# Mutating a minibinder against a Leptospira thioester hydrolase

A tyrosine, set in a row with two phenylalanines, marks the binding site on this acyl-CoA thioester hydrolase, a YbgC/YbaW family protein from Leptospira. All structures and binding outcomes here come from computation rather than experiment.

Target sequence: MKSKENNFQYSFRVRYSEVDSQGIVFNANYLNYLDVAITEYFRSKGISYSEFIERYQLDFHVVQSLIDYRNGAKFDDVLDVLLSPSYKSSKIYWSFQIKCSEKNICSGMLTYITVSHVTKKIVSLPEEVGRLLEFSVKVDTKE

Starting binder, a 76-residue minibinder: SEEERRANMMVNPEIVVPDDGQRERIVRLAKEFMERQDFPSLAIWKEGDNIVVQFNVARGRVPLLRELERELKALQ

In silico complex, binder last:
Amino acid sequence: MKSKENNFQYSFRVRYSEVDSQGIVFNANYLNYLDVAITEYFRSKGISYSEFIERYQLDFHVVQSLIDYRNGAKFDDVLDVLLSPSYKSSKIYWSFQIKCSEKNICSGMLTYITVSHVTKKIVSLPEEVGRLLEFSVKVDTKE
Amino acid sequence: SEEERRANMMVNPEIVVPDDGQRERIVRLAKEFMERQDFPSLAIWKEGDNIVVQFNVARGRVPLLRELERELKALQ
Repeated sequence: MKSKENNFQYSFRVRYSEVDSQGIVFNANYLNYLDVAITEYFRSKGISYSEFIERYQLDFHVVQSLIDYRNGAKFDDVLDVLLSPSYKSSKIYWSFQIKCSEKNICSGMLTYITVSHVTKKIVSLPEEVGRLLEFSVKVDTKE
Repeated sequence: SEEERRANMMVNPEIVVPDDGQRERIVRLAKEFMERQDFPSLAIWKEGDNIVVQFNVARGRVPLLRELERELKALQ
């Protein structure tokens, strides 16, 4: 079985407003970087997030953020956000890595839950949406 | 002016080139171009047999992408 390679990358330069007095990116800003990268992921599939919400009447809510911080990023660094999304039932798993050149800045996974905009209840992600957004189907081979 | 406002509008132009096994080189060239031109960001993904490179840039600066497009196509 061929290993799945990260196909989506979003790259940007760290701005001065994103760093502390030591020039190190505030940890909370990594969540903002991930949010922007996910928004750009939707755009790469041909639909903005706002168009998606209107068309499919679905909302996504973050239910877990798991981030392993390895190295600090500095002002003027160029960061690469690598996203590998998958889904199972109502959950979307945004596996991610953030790098600066060869250095691993942080990695982990954001878990979203799919909610009907109309009923406000948790629903399974429609298979047609999974195909549109090219989410892989998560197969849990670990306990 | 309206012309200045339109030129400053941020847009997301794309360059599409065959993958042909050169993704790492394409990524490196695109990132170097982003840095050289001081563009805010870029996104790169695979779409079928192609690599798509999308920039976030002011509309007035879109013509600069022709240089990168020529460089990436020369890898073919």

In the starting model, the binder's second strand pairs with the target strand carrying Tyr10, while its second helix reaches target Asn7, Val78 and Asp80. Every mutation is in the binder. Each candidate is built on and compared with the working design, the best so far.

## Tryptophan in place of Glu35, threonine in place of Leu42, asparagine in place of Trp45

Glu35 rests on target Val78, Leu42 pairs its backbone with target Ser11, and Trp45 lies against target Phe8 and Ser44. How do these mutations alter recognition?

Predicted recognition worsens sharply, with no reliable bound arrangement. Losing the large aromatic ring beside target Phe8 may contribute, but the three effects cannot be separated.

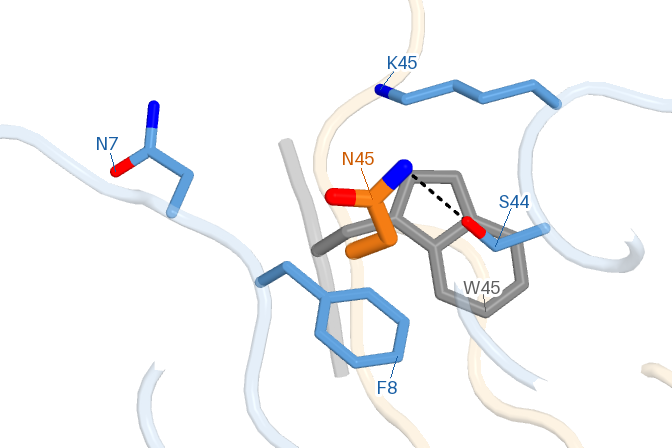
Asparagine in place of Trp45 near target Phe8 and Ser44, with the old side chain gray, the new one orange and target residues blue. Each close-up shows one of several predicted models, with close polar atoms joined by dashes; the discussion ignores those that don't recur across predictions.

## Asparagine in place of Ser41, tyrosine in place of Leu42, valine in place of Ile44

Ser41, in a loop, hydrogen-bonds to target Tyr10 and touches target Phe12. Leu42 and Ile44 pair with the backbone of target Ser11 and Gln9. Does this candidate stick better?

No, predicted binding is far worse, and its placement is uncertain. Two neighbouring side chains grow, which could crowd the paired strands.

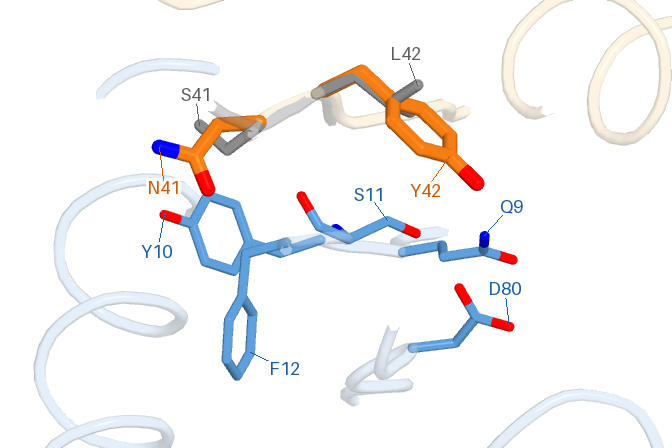
Asparagine in place of Ser41 and tyrosine in place of Leu42, overlaid on the earlier pose near target Tyr10, Ser11 and Phe12.

## Isoleucine in place of Met34, leucine in place of Lys46

Met34 leans from the second helix onto target Val78, and Lys46 touches target Asn7. How would binding shift?

It is predicted to weaken greatly, leaving no convincing complex. Branched isoleucine may lack methionine's reach, or leucine may suit the polar target loop poorly.

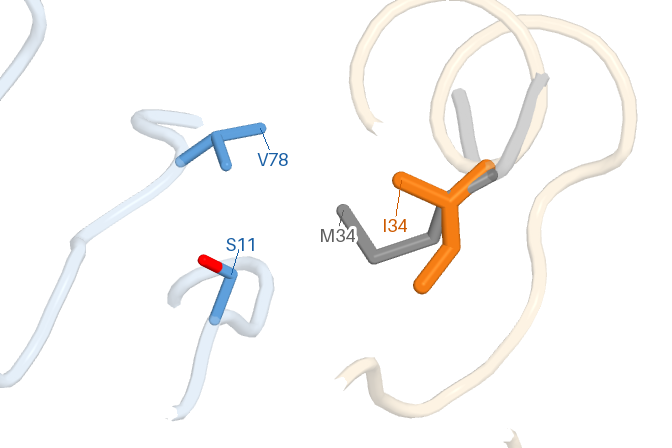
Isoleucine in place of Met34, overlaid on the earlier pose near target Ser11 and Val78.

## Aspartate in place of Ser41

Serine's small side chain fits against target Tyr10 and Phe12. Is it true that aspartate would leave binding unaffected?

No, predicted binding drops steeply, and the binder finds no dependable position. A larger, charged group probably fits badly against these rings.

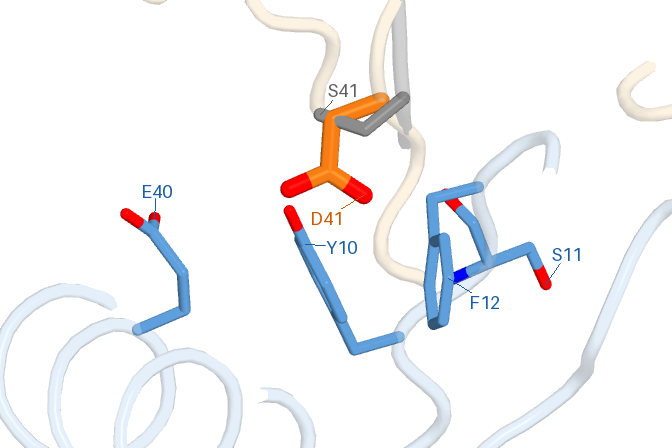
Aspartate in place of Ser41, overlaid on the earlier pose near target Tyr10, Phe12 and Glu40.

## Glutamate in place of Leu42, isoleucine in place of Ala43, glycine in place of Ile44

This stretch pairs with target Ser11 and Gln9, with Ala43 touching target Phe8 in between. Is the triple mutation worth making?

Probably not: binding is predicted to fall a long way, with no trustworthy pose. Glycine tends to loosen strands, though the added charge or bulk could equally be responsible.

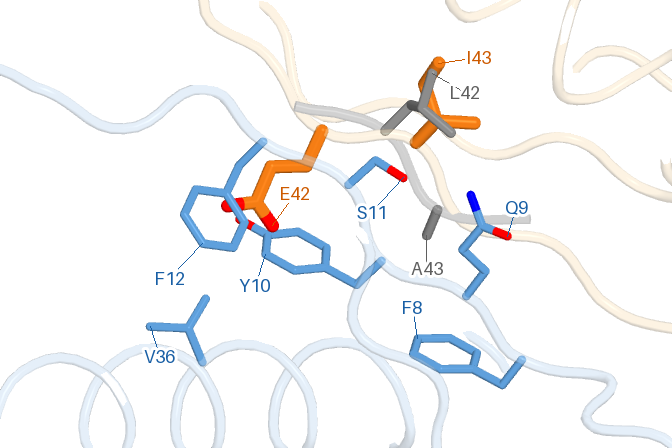
Glutamate in place of Leu42 and isoleucine in place of Ala43, overlaid on the earlier pose beside target Phe8 through Phe12.

## Phenylalanine in place of Ala43

Alanine meets target Phe8 with just a methyl group. Does a ring here compromise recognition?

Yes, predicted recognition suffers badly, and no clear binding mode emerges. The space between the partners is probably too shallow for it.

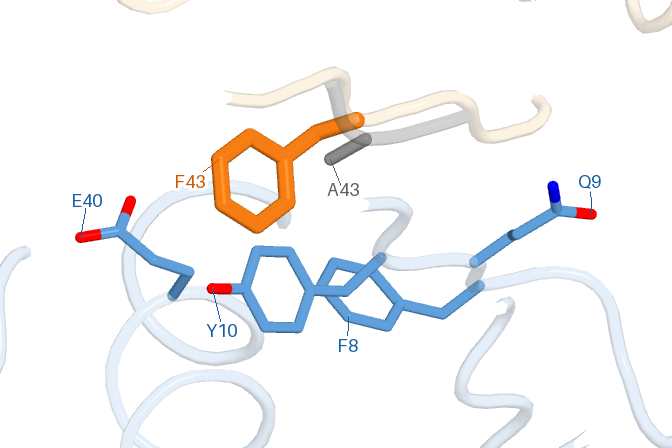
Phenylalanine in place of Ala43 near target Phe8, Tyr10 and Glu40.

## Threonine in place of Ser41

Threonine retains the hydroxyl that serine offers target Tyr10 and adds a methyl group. How does that alter recognition?

Predicted recognition is much poorer, again without a settled pose. Together with the aspartate result, this suggests that the position has very little spare room.

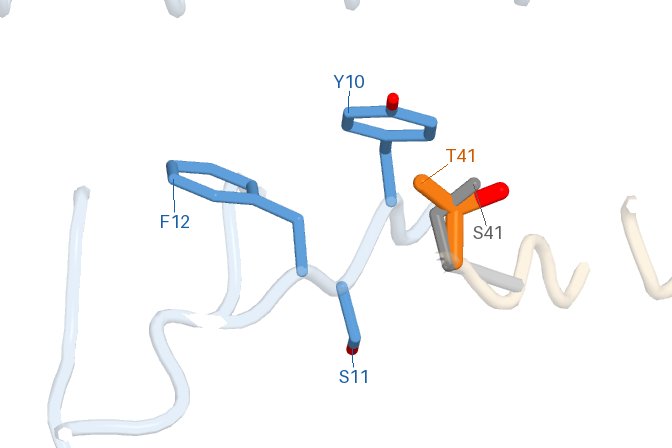
Threonine in place of Ser41 near target Tyr10, Ser11 and Phe12.

## Tyrosine in place of Asn12

Asn12, in a binder loop, only grazes Glu40 and Arg43 on a target helix. Does tyrosine make the binder stick better?

Yes, predicted binding improves, and this candidate becomes the working design. Tyr12 lies against target Arg43. Aromatic rings pair well with arginine's flat, charged end, which may explain the gain.

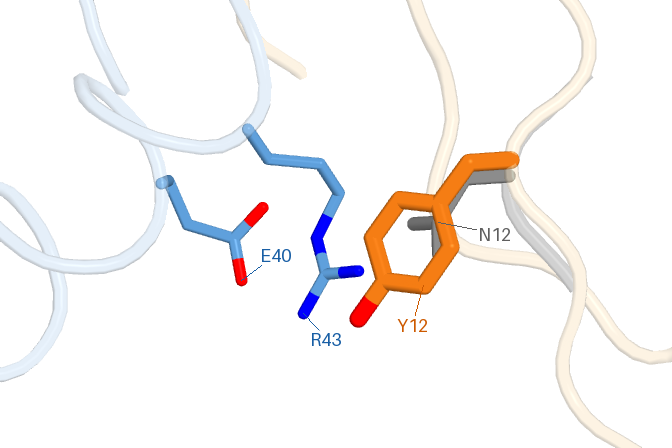
Tyrosine in place of Asn12 near target Glu40 and Arg43.

## Glycine in place of Ser41, asparagine in place of Lys46

In the working design, Ser41 sits against target Tyr10 and Phe12, while Lys46 hardly reaches target Asn7. How would binding shift?

It is predicted to strengthen, and both mutations are kept. Asn46 rests on target Asn6, pairs with its backbone and hydrogen-bonds to target Asn7. Gly41 makes only faint contact, and Leu42 stops packing against target Ser11. Longer strand pairing or relief of crowding could explain the gain, but neither mutation is tried alone.

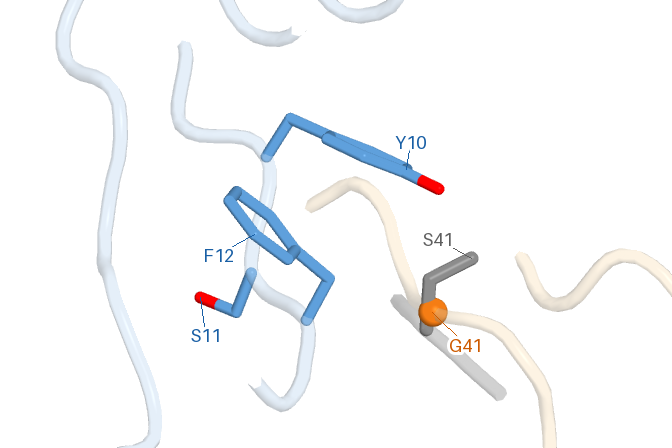
Glycine in place of Ser41 near target Tyr10, Ser11 and Phe12.

## Valine in place of Glu35, asparagine in place of Leu42

Glu35 now touches target Val78 and holds target Arg13 through packing, a salt bridge and a backbone hydrogen bond. Leu42 pairs with target Ser11. Would binding be unaffected by these mutations?

Yes, predicted binding is essentially the same, and the working design stays. Asn42 preserves the backbone pairing, Val35 just brushes its target neighbours, and Met34 loses target Val78. Either both mutations matter little or their effects cancel.

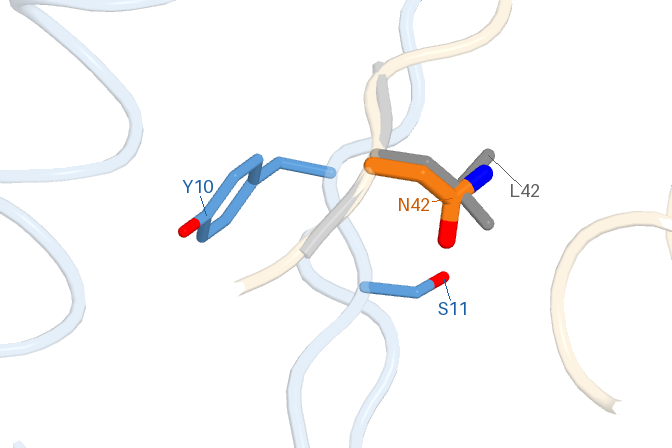
Asparagine in place of Leu42 near target Tyr10 and Ser11.

## Glutamine in place of Trp45

Trp45 spans Phe8 and Ser44 of the target. Is glutamine worth having here?

Probably not, as a large fall in binding is predicted. Gln45 still touches target Phe8 and gains a hydrogen bond to target Lys45, but contact with target Ser44 goes, as does the backbone hydrogen bond from binder Glu35 to target Arg13. A polar bond apparently cannot replace tryptophan's broad surface.

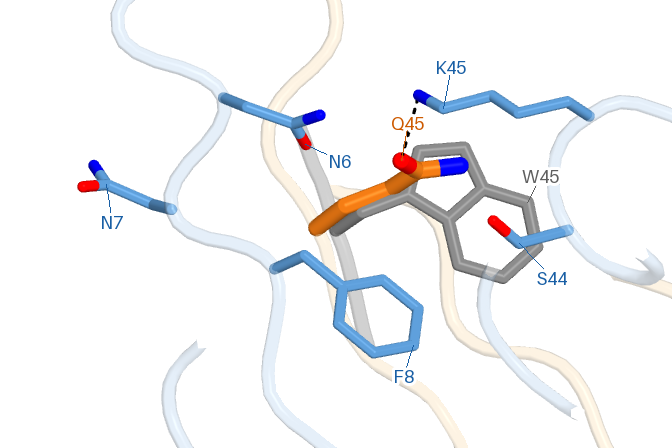
Glutamine in place of Trp45 near target Phe8, Ser44 and Lys45.

## Threonine in place of Ile44

Ile44 binds target Gln9 backbone to backbone. Does threonine compromise recognition?

No, predicted recognition is about the same, and isoleucine stays. Thr44 makes the same backbone bond, probably because both residues branch close to the main chain and suit a strand.

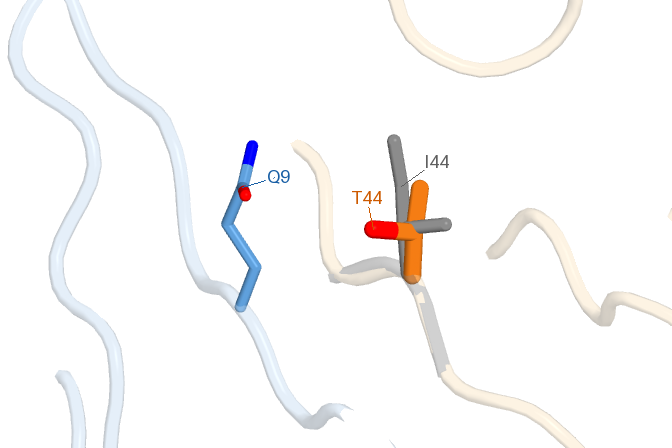
Threonine in place of Ile44 beside target Gln9.

## Tyrosine in place of Gly41

Gly41 skims target Tyr10, Ser11 and Phe12. How does tyrosine alter recognition?

Predicted recognition worsens greatly. Yet Tyr41 packs against target Tyr10, Phe12 and Glu40 and hydrogen-bonds to that glutamate, while Leu42 regains its packing on target Ser11. These added contacts do not explain the loss. Strain is plausible, since every candidate with something larger than serine here fares poorly.

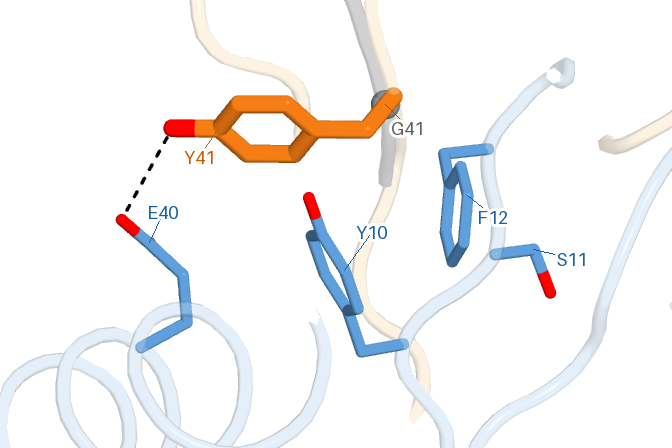
Tyrosine in place of Gly41 near target Tyr10, Phe12 and Glu40.

## Valine in place of Glu35

Glu35 has its salt bridge to target Arg13 and its contact with target Val78. Does valine alone make the binder stick better?

Yes, predicted binding improves, and Val35 joins the working design. It scarcely touches either target residue, and Met34 loses target Val78, so the contacts offer no explanation. The comparison does suggest that asparagine in place of Leu42 cancelled this gain earlier.

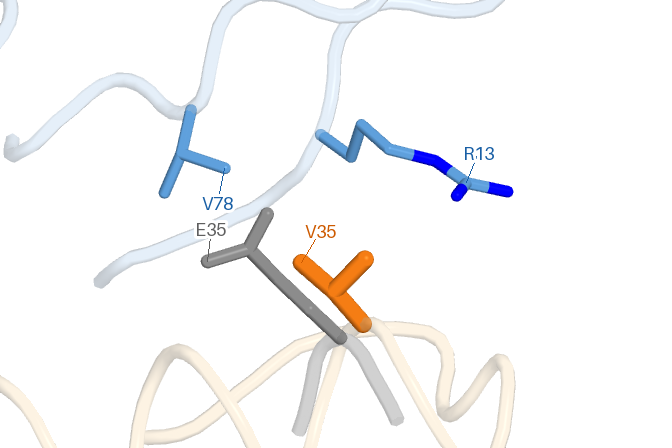
Valine in place of Glu35 near target Arg13 and Val78.

## Glutamate in place of Asp38

From a binder loop, Asp38 forms salt bridges with target Arg13 and Arg15. How would binding shift with a longer acid?

It is predicted to stay about level, and aspartate remains. Glu38 loses both bridges and only grazes target Arg13. They may be worth little because water competes for exposed charges.

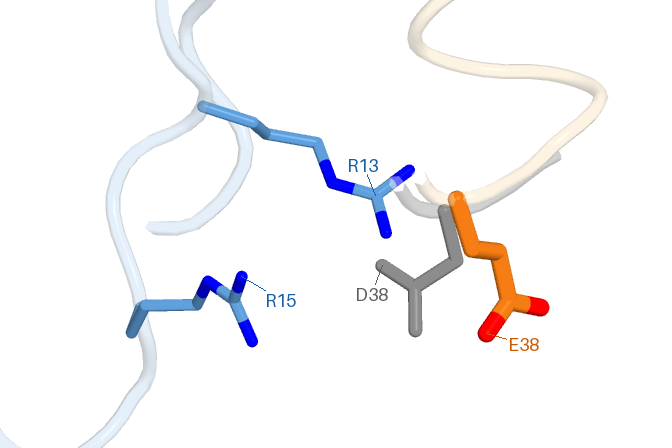
Glutamate in place of Asp38 near target Arg13 and Arg15.

## Glycine in place of Asp38

Glycine removes the side chain that bridges target Arg13 and Arg15. Is it true that binding would be unaffected?

Yes, the prediction is essentially unchanged, and so is the working design. Gly38 has no lasting contact with the target, further evidence that these salt bridges are dispensable.

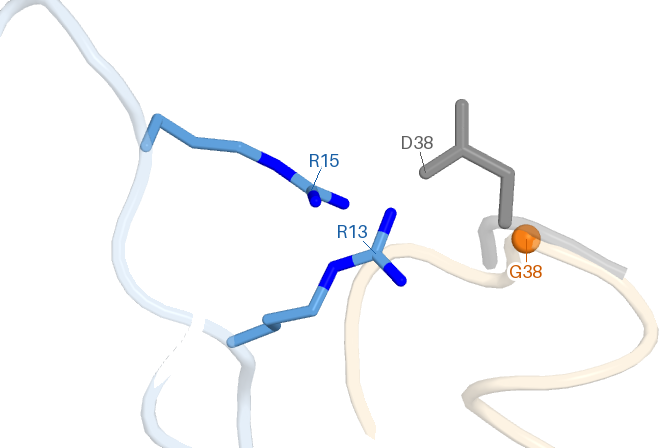
Glycine in place of Asp38 near target Arg13 and Arg15.

## Lysine in place of Arg23, tyrosine in place of Leu42

Arg23, on the second helix, lies against target Asn7 and hydrogen-bonds to its backbone. Leu42 pairs with target Ser11. Are these mutations worth making?

Probably not, since binding is predicted to fall. Lys23 keeps the hydrogen bond but loses the packing. Tyr42 keeps the pairing and presses on target Ser11, which binder Lys31 no longer touches, while Met34 regains target Val78. The ring may displace Lys31, though either mutation could be the cause.

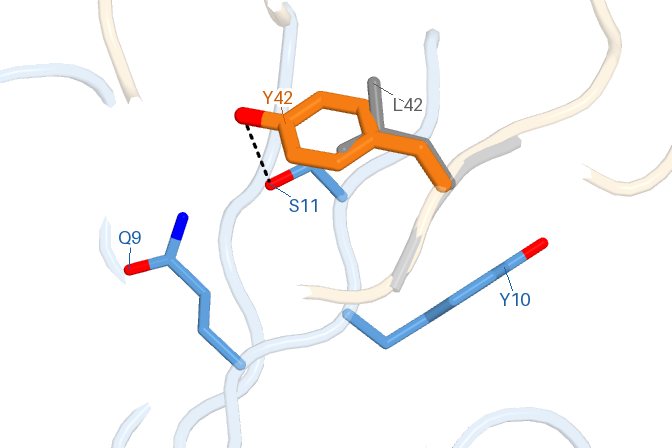
Tyrosine in place of Leu42 near target Gln9, Tyr10 and Ser11.

## Alanine in place of Leu29, glutamine in place of Phe33, valine in place of Leu42

Leu29 and Phe33, on the second helix, make no sustained contact with the target, and Leu42 pairs with target Ser11. Do these mutations compromise recognition?

No, predicted recognition improves, and all three are kept. Ala29 and Gln33 remain clear of the target, and Val42 preserves the pairing. Met34 recovers target Val78, while binder Asn56 now touches and hydrogen-bonds to target Tyr10. Valine's preference for strands may help, or the helix may settle differently, so no single mutation can be credited.

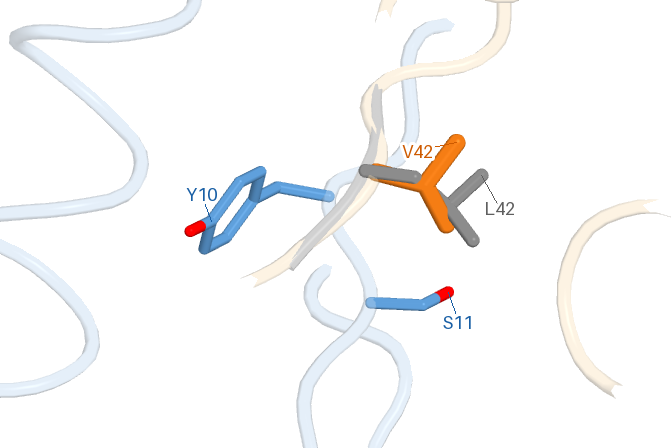
Valine in place of Leu42 near target Tyr10 and Ser11.

## What the target wants from a binder

The best design carries Tyr12, Ala29, Gln33, Val35, Gly41, Val42 and Asn46. It is predicted to bind far better than the starting binder, with a confidently modelled interface.

Final sequence: SEEERRANMMVYPEIVVPDDGQRERIVRAAKEQMVRQDFPGVAIWNEGDNIVVQFNVARGRVPLLRELERELKALQ

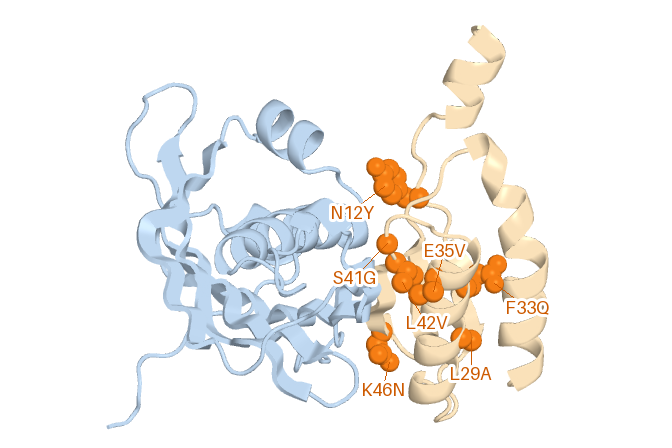
The final complex, with the target pale blue, the binder pale orange and side chains that differ from the start as orange spheres.

The predictions favor a binder strand whose backbone pairs with target Ser11, Gln9 and Asn6, here through Val42, Ile44 and Asn46. Threonine serves about as well as isoleucine at binder position 44. They also favor a tiny residue at binder position 41, a small one at 43 facing target Phe8, broad tryptophan at 45 across target Phe8 and Ser44, and tyrosine at 12 against target Arg43.

Around that core, binder Arg23 hydrogen-bonds to target Asn7, Lys31 forms a salt bridge with target Asp80, Met34 covers target Ser11, Phe12 and Val78, and Asn56 hydrogen-bonds to target Tyr10 and Glu40. None of these four is tested alone. Salt bridges to target Arg13 and Arg15 appear optional, and valine is preferred to glutamate at binder position 35.

The predictions argue against anything larger than serine at binder position 41, a bulky ring at 43, a smaller polar residue at 45 and, less firmly, asparagine or tyrosine at 42.